Tuning a nanobody against a Gp49-like protein

Our target is a phage-derived Gp49-like protein from Bacteroidota. The site we will look at takes in a strand near the start of the chain, the loop and helix that follow it, and parts of neighbouring helices.

Here is the target sequence: MNESSDVRKVIIFGEHFWEFYNAQTPKIKERINWTIKLIKTVERVPTKYLKNITGTTLYEMRMISGTNIYRIFCFFDKGKLVVVLNGFQKKSQKTPKNEIKLAEKLQKQYYDEQN

And here is the starting nanobody: QVQLQESGGGLVQAGGSLRLSCAASGNISNIVLMGWYRQAPGKERELVASITSRGRTNYADSVKGRFTISRDNAKNTVYLQMNSLKPEDTAVYYCAATLLERRGRNTKELPPTTYWGQGTQVTVSS

Co-folded model of the target and the binder:
Amino acid sequence: MNESSDVRKVIIFGEHFWEFYNAQTPKIKERINWTIKLIKTVERVPTKYLKNITGTTLYEMRMISGTNIYRIFCFFDKGKLVVVLNGFQKKSQKTPKNEIKLAEKLQKQYYDEQN
Amino acid sequence: QVQLQESGGGLVQAGGSLRLSCAASGNISNIVLMGWYRQAPGKERELVASITSRGRTNYADSVKGRFTISRDNAKNTVYLQMNSLKPEDTAVYYCAATLLERRGRNTKELPPTTYWGQGTQVTVSS
């Protein structure tokens, strides 16, 4: 896929996502990279891969590898820029409240640094 | 592009030592992680050791206490000192470098890019 055909740019803010990413096996890293490429290149990303967290401006990237479920929180900054915040392995059907709170804190920090 | 040149593999008796080297060249300023992986026949490639640009190390449980990863920033080279080698350490060892392109002070572009060396054989005989 030619990078000039991308419809979005995807960036990390801070260190939380990198620490999560670096701890993953090569197989999981490949899955994360594939999902990011999908978000960068596909105009309408299916909700299987990227879904709004109801009642927030946050989105979750959604990935499965075997029986393991992973979530990565991000948000859109001015349309075509996706800002990735944190990630975790999901252990239950419910998203942990502490991970949402962390994502909201990081989002605020991102905007504060734009000043 | 990043190019990785591995060296130092070979045949060694159990209990012996070997030192692998991996020199990185090309567009190396964005490297955030270097490491060693290994793959034995019929098995998946597994992490052996890694070191971040800031010096933080990580090791597979099977090599802790026996292997040491280090880096020489001036030469853009990482080393894997392998002591107390066992036959189960026999594998092709691959150097890997992971890059994150810096976008701003606290932002970097995704996804990371990983470059691999061609691999060097380590064989441990009993």
């Amino acid at each position: 896929m030619n990078e000039s055909s991308d419809v979005r740019k995807v960036i990390i803010f801070g260190e939380h996502f990198w620490e999560f990413y670096n701890a993953q096996t090569p197989k999981i890293k490949e899955r994360i990279n594939w999902t990011i490429k999908l978000i960068k290149t596909v105009e309408r990303v299916p909700t299987k891969y990227l879904k709004n967290i109801t009642g927030t401006t946050l989105y979750e990237m959604r990935m499965i590898s075997g029986t393991n479920i992973y979530r990565i929180f991000c948000f859109f900054d001015k349309g075509k820029l996706v800002v990735v915040l944190n990630g975790f392995q999901k252990k239950s059907q419910k998203t942990p409240k502490n991970e949402i709170k962390l994502a909201e804190k990081l989002q605020k920090q991102y905007y504060d640094e734009q000043n | 592009q990043v190019q990785l040149q591995e060296s130092g593999g070979g045949l060694v008796q159990a209990g012996g030592s070997l030192r692998l080297s991996c020199a990185a060249s090309g567009n190396i300023s964005n490297i955030v992680l270097m490491g060693w992986y290994r793959q034995a026949p019929g098995k998946e490639r597994e992490l052996v050791a890694s070191i971040t640009s800031r010096g933080r190390t990580n090791y597979a449980d099977s090599v802790k206490g026996r292997f040491t990863i280090s880096r020489d920033n001036a030469k853009n080279t990482v080393y894997l000192q392998m002591n107390s080698l066992k036959p189960e350490d026999t594998a092709v060892y691959y150097c890997a470098a992971t890059l994150l392109e810096r976008r701003g002070r606290n932002t970097k572009e995704l996804p990371p890019t990983t470059y691999w060396g061609q691999g060097t054989q380590v064989t441990v005989s009993s």

Every structure and outcome here is computed rather than measured, with each effect judged by comparing predicted interfaces. Residues are numbered sequentially along each chain, without an antibody numbering scheme. At the outset, the nanobody's CDR3 loop runs along the target's strand, while CDR1 meets the helix carrying target residues W18 and N22. All mutations are in the nanobody, and each variant is built on the best design so far.

(1) We begin in CDR3, with T to Y at position 107 and L to M at position 110. T107 rests on the target's I11 and F13. L110 sits among hydrophobic target residues, including V10, I12, F17 and I36, and its backbone hydrogen-bonds to V10 and K40. By the model, this variant is far less likely to bind, so we keep the starting design. No reliable placement emerges. Perhaps tyrosine crowds the strand, or flexible methionine fills the patch less well than branched leucine.

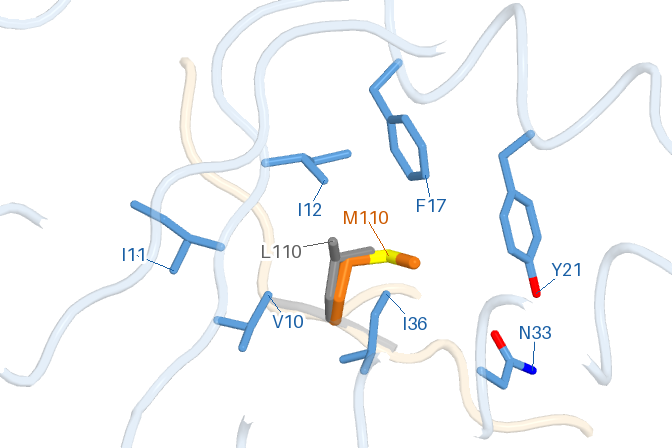
L to M at position 110, with the old side chain gray, the new one orange, and target residues, including V10, I12, F17 and I36, blue. Each close-up shows one of several predicted models, with close polar atoms joined by dashes; the text follows the consensus of the predictions, so the two can differ.

(2) Next come T to V at position 98 and R to Q at position 103, both in CDR3. T98 touches the target's W18, while R103 lies against I11, near the like charge of K9. The variant underperforms in silico and is set aside. Valine still touches W18, and glutamine keeps I11 while hydrogen-bonding to K9. The framework even gains contacts with the target's N22 and A23. All that looks favorable, so the contacts don't explain the result.

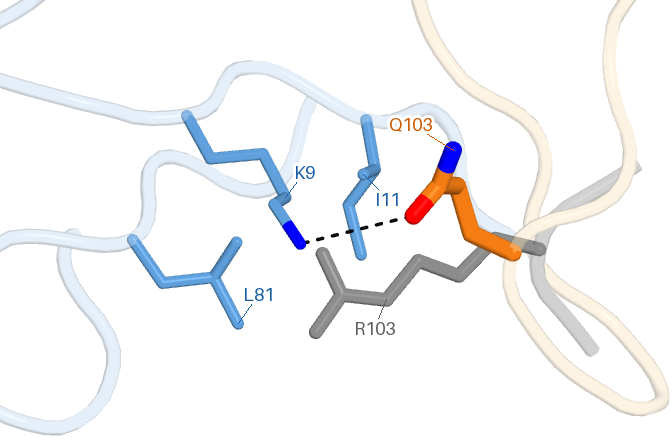
R to Q at position 103, with the target's K9, I11 and L81.

(3) Now take V to I at position 32, in CDR1, and L to Y at position 100, in CDR3. Both original residues lean on the target's W18, and L100 also reaches I12. Predicted binding becomes much less likely, and the model cannot settle on a pose. Both replacements are larger, so crowding around the tryptophan is a plausible cause.

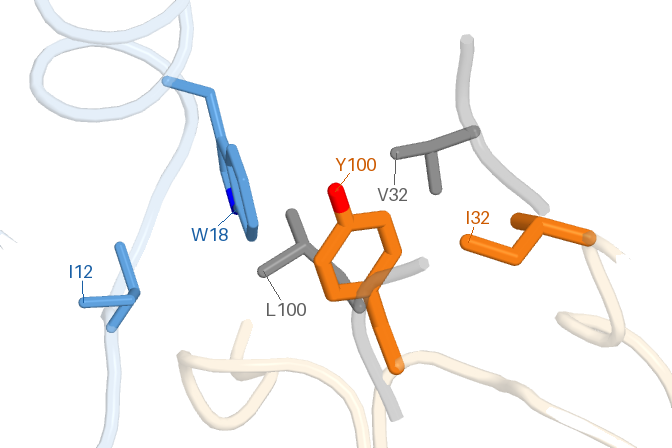
L to Y at position 100 and V to I at position 32, with the target's I12 and W18.

(4) This variant pairs V to L at position 32 with P to D at position 112, in CDR3. V32 contacts the target's W18, and P112 lies against W18 and Y21. In silico it falls far below the starting design, with no trustworthy pose to inspect. A carboxylate between aromatic rings would probably pay heavily for shedding water, although the leucine may contribute too.

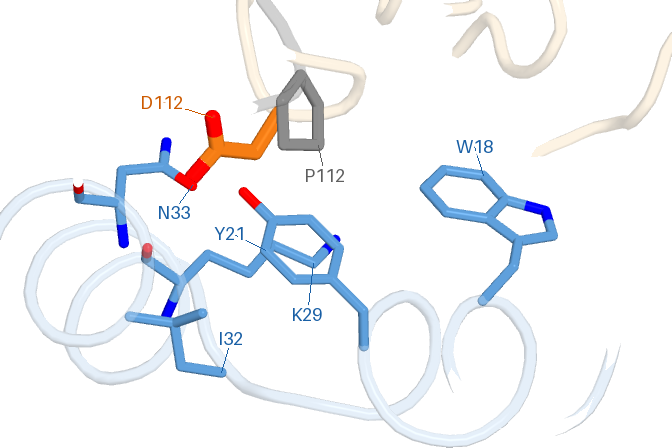
P to D at position 112, laid onto the earlier design's pose, with target residues including W18, Y21 and K29.

(5) Consider K to Y at position 108 and P to I at position 112. K108, in CDR3, pairs its backbone with that of the target's I12, and P112 touches W18 and Y21. This variant outperforms the start in silico and becomes the best design so far. Y108 keeps the backbone bond and adds contact with the target's I12 and W18, while I112 spans I12, W18 and Y21. Elsewhere, framework Y37 hydrogen-bonds to the target's N22 and framework L47 meets A23, though the nanobody's L110 loses its hydrogen bonds and its contact with F17. Fuller cover of the hydrophobic surface probably explains the gain, which we can credit only to the pair.

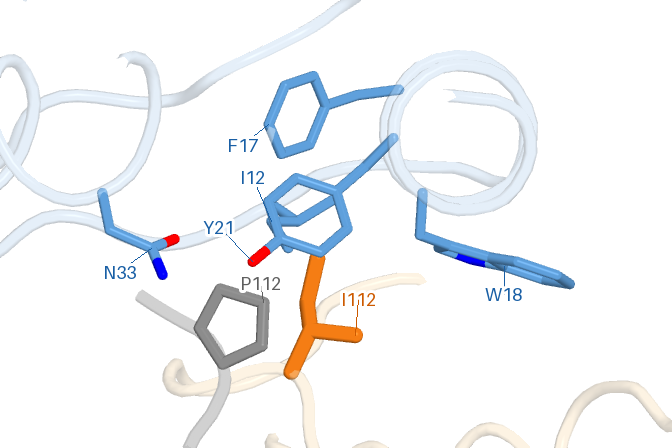
P to I at position 112, with target residues including I12, W18 and Y21.

(6) With Y108 and I112 in place, we try R to Y at position 103 and L to D at position 110. R103 lies by the target's I11 and K9, and L110 nestles against V10, I12 and I36. The model rates the result far less likely to bind and finds no dependable pose. Burying a charge in that greasy patch is the likeliest cause, though we cannot rule out the tyrosine.

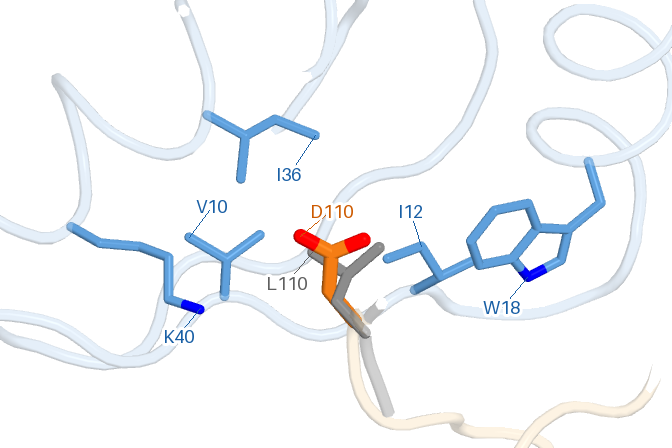
L to D at position 110, with target residues including V10, I12, I36 and K40.

(7) Here we have V to L at position 32 and S to V at position 50, in CDR2. V32 sits against the target's W18, while S50 only grazes N22. The variant underperforms badly in silico, and its placement is uncertain. Each enlargement of V32 has now accompanied a large drop. That suggests a tight space, but a second mutation is present every time.

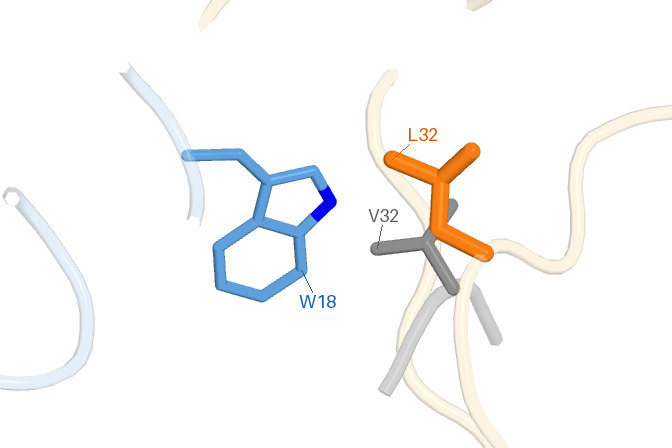
V to L at position 32, with the target's W18.

(8) Let's turn to L to W at position 33, in CDR1, and S to N at position 50. L33 touches the target's W18 and N22, and S50 brushes N22. By the model, binding is much less likely. W33 touches N22 but not W18, and N50 makes no lasting contact. The nanobody's Y37 trades its hydrogen bond to the N22 side chain for one to the target's K29. The bulky indole may be nudging this face out of position.

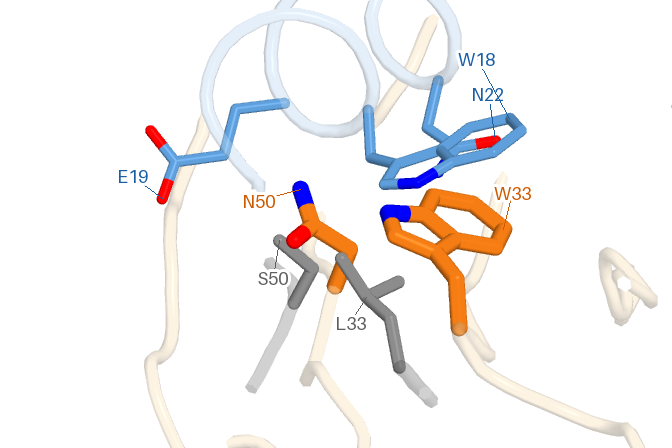
L to W at position 33 and S to N at position 50, with the target's W18, E19 and N22.

(9) The next mutations are L to G at position 100 and R to S at position 103. L100 rests on the target's W18, and R103 on I11, near K9. This pair underperforms by a wide margin in silico. The new residues only skim W18 and I11, and the nanobody's Y108 loses its side-chain contact with I12. CDR2 rearranges too, leaving W18 and exchanging a salt bridge to the target's E15 for hydrogen bonds. Removing the leucine plausibly leaves a gap and loosens the loop.

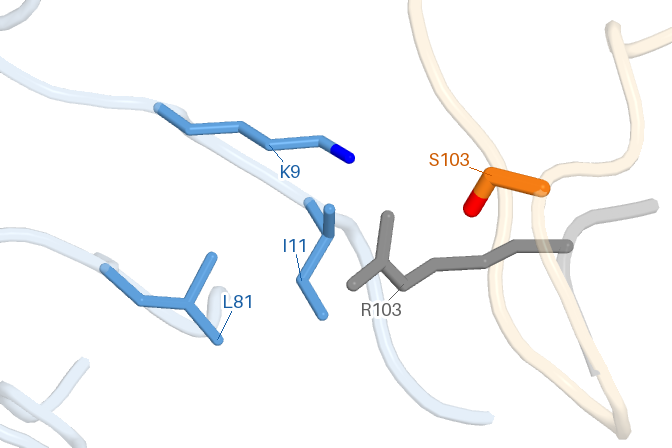
R to S at position 103, with the target's K9, I11 and L81.

(10) Now we make L to A at position 33 and G to S at position 104, in CDR3. L33 contacts the target's W18 and N22, while G104 has no consistent partner. The model finds this variant more likely to bind, and both mutations join the best design so far. A33 touches only W18, and S104 still has no regular target contact. A small residue at 33 may let the helix settle more comfortably, which would fit the tryptophan result, or serine may steady the loop. The contacts alone don't tell us.

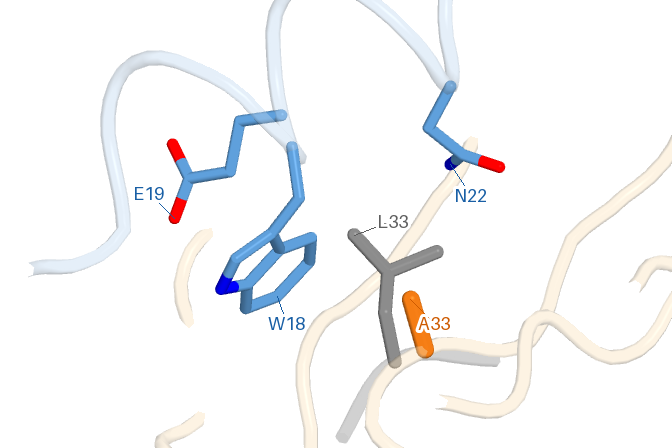
L to A at position 33, with the target's W18, E19 and N22.

(11) From there, we try R to M at position 54, in CDR2, and T to P at position 98. R54 forms a salt bridge with the target's E15, and T98 now hydrogen-bonds to N22. In silico the variant underperforms severely, yielding no credible pose. Methionine cannot supply the charge, and proline lacks the hydroxyl and may distort the base of CDR3, so either could be responsible.

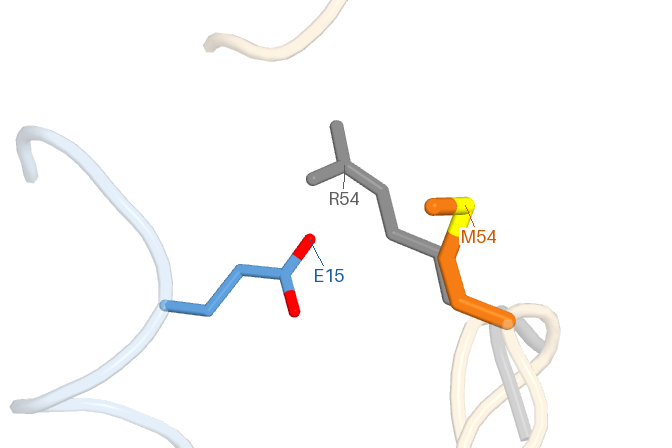
R to M at position 54, laid onto the earlier design's pose, with the target's E15.

(12) At the same positions, take R to S at position 54 and T to I at position 98, again replacing the partners of the target's E15 and N22. This variant is less likely to bind, by the model, than the best design so far. S54 hydrogen-bonds to E15, I98 touches N22 without a hydrogen bond, and the nanobody's I112 slips off the target's F17. The new contacts apparently do not repay the lost ones.

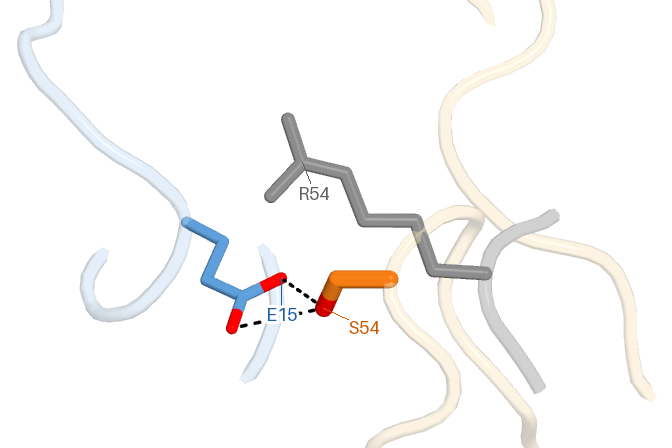
R to S at position 54, with the target's E15.

(13) We move to R to N at position 56, in CDR2, and E to V at position 109, in CDR3. The originals make salt bridges with the target's E19 and K9, respectively. The pair underperforms in silico and is not kept. N56 hydrogen-bonds to the target's E15 instead, and V109 scarcely reaches I11. The nanobody's R103 and T107 also lose contacts, suggesting that one or both charge pairs help hold the loops in place.

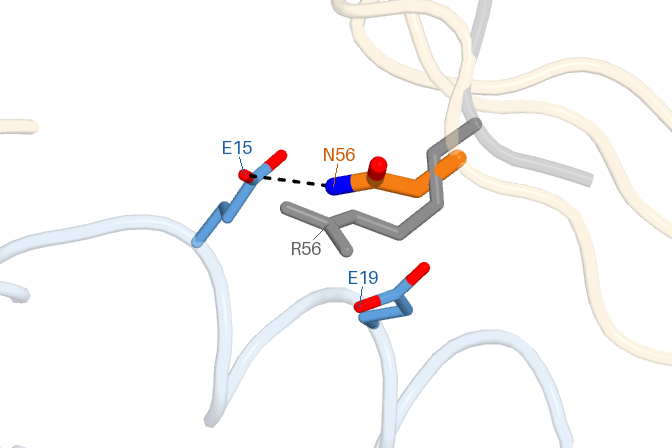
R to N at position 56, with the target's E15 and E19.

(14) What about R to T at position 103 and N to R at position 106? R103 lies by the target's I11 and K9. N106, in CDR3, touches the target's F13 and hydrogen-bonds to E113 and, through its backbone, to G14. The variant is about as likely to bind, by the model, and the best design so far stands. R106 keeps F13 and G14, forms a salt bridge with E113 and hydrogen-bonds to the target's Q109. Meanwhile T103 loses steady contact, and T107 leaves the target's F13 and Y110. Gains and losses may simply cancel.

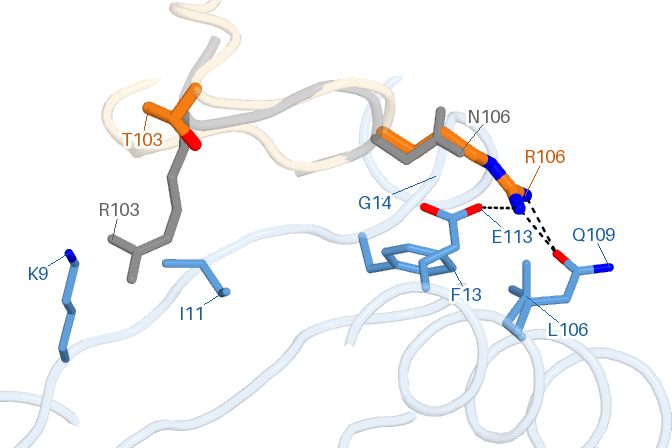
N to R at position 106 and R to T at position 103, with target residues including K9, I11, F13, Q109 and E113.

(15) Now consider L to H at position 110 and I to V at position 112. L110 contacts the target's V10, I12 and I36, and I112 covers I12, F17, W18 and Y21. The model makes this variant far less likely to bind. H110 keeps V10 and I36 and hydrogen-bonds to K40, while V112 retains only Y21. Neither reaches the target's I12, and the side chain of the nanobody's Y108 leaves it too. A new hydrogen bond seems a poor exchange for so much hydrophobic contact.

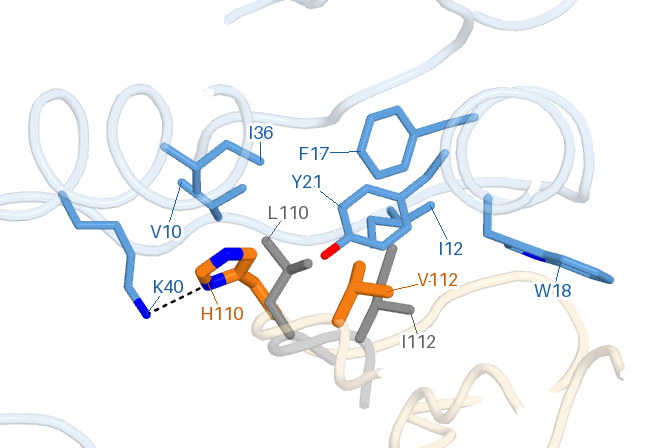
L to H at position 110 and I to V at position 112, with target residues including V10, I12, W18, Y21 and K40.

The overall best is variant 10, carrying L to A at position 33, G to S at position 104, K to Y at position 108 and P to I at position 112. It far outperforms the start in silico, and its interface is predicted with confidence.

Its sequence is: QVQLQESGGGLVQAGGSLRLSCAASGNISNIVAMGWYRQAPGKERELVASITSRGRTNYADSVKGRFTISRDNAKNTVYLQMNSLKPEDTAVYYCAATLLERRSRNTYELPITTYWGQGTQVTVSS

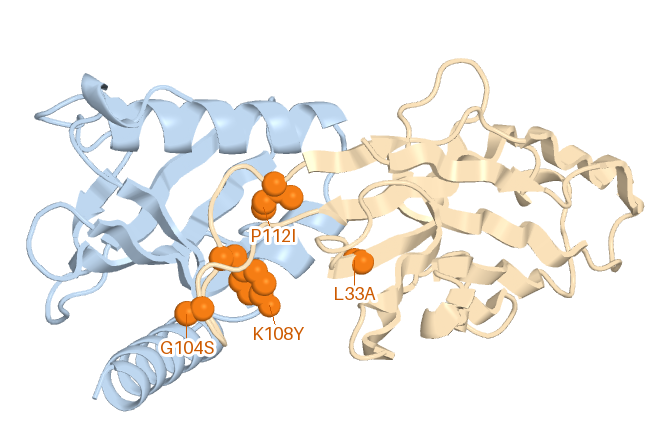
The whole final complex, with the target pale blue, the nanobody pale orange, and side chains that differ from the start as orange spheres.

So what does this target want? The mutations come in pairs, so single-position preferences remain inferences. Above all, the predictions favor close hydrophobic cover of the target's I12, W18 and their neighbours. The nanobody supplies it with an aromatic residue at 108 and branched aliphatic ones at 100, 110 and 112, alongside compact valine at 32 and alanine at 33. Its backbone at 106 and 108 pairs with the target's G14 and I12.

Around that core, the predictions favor matched polar partners: arginines at 54 and 56 for the target's E15 and E19, glutamate at 109 for K9, and hydroxyl groups at 37 and 98 for N22. Positions 103 and 106 appear to allow some change, at least together. They disfavor extra bulk at 32 and 33, charged or polar side chains at 110 and 112, trimming 100 or 112, and giving up the salt bridges at the rim.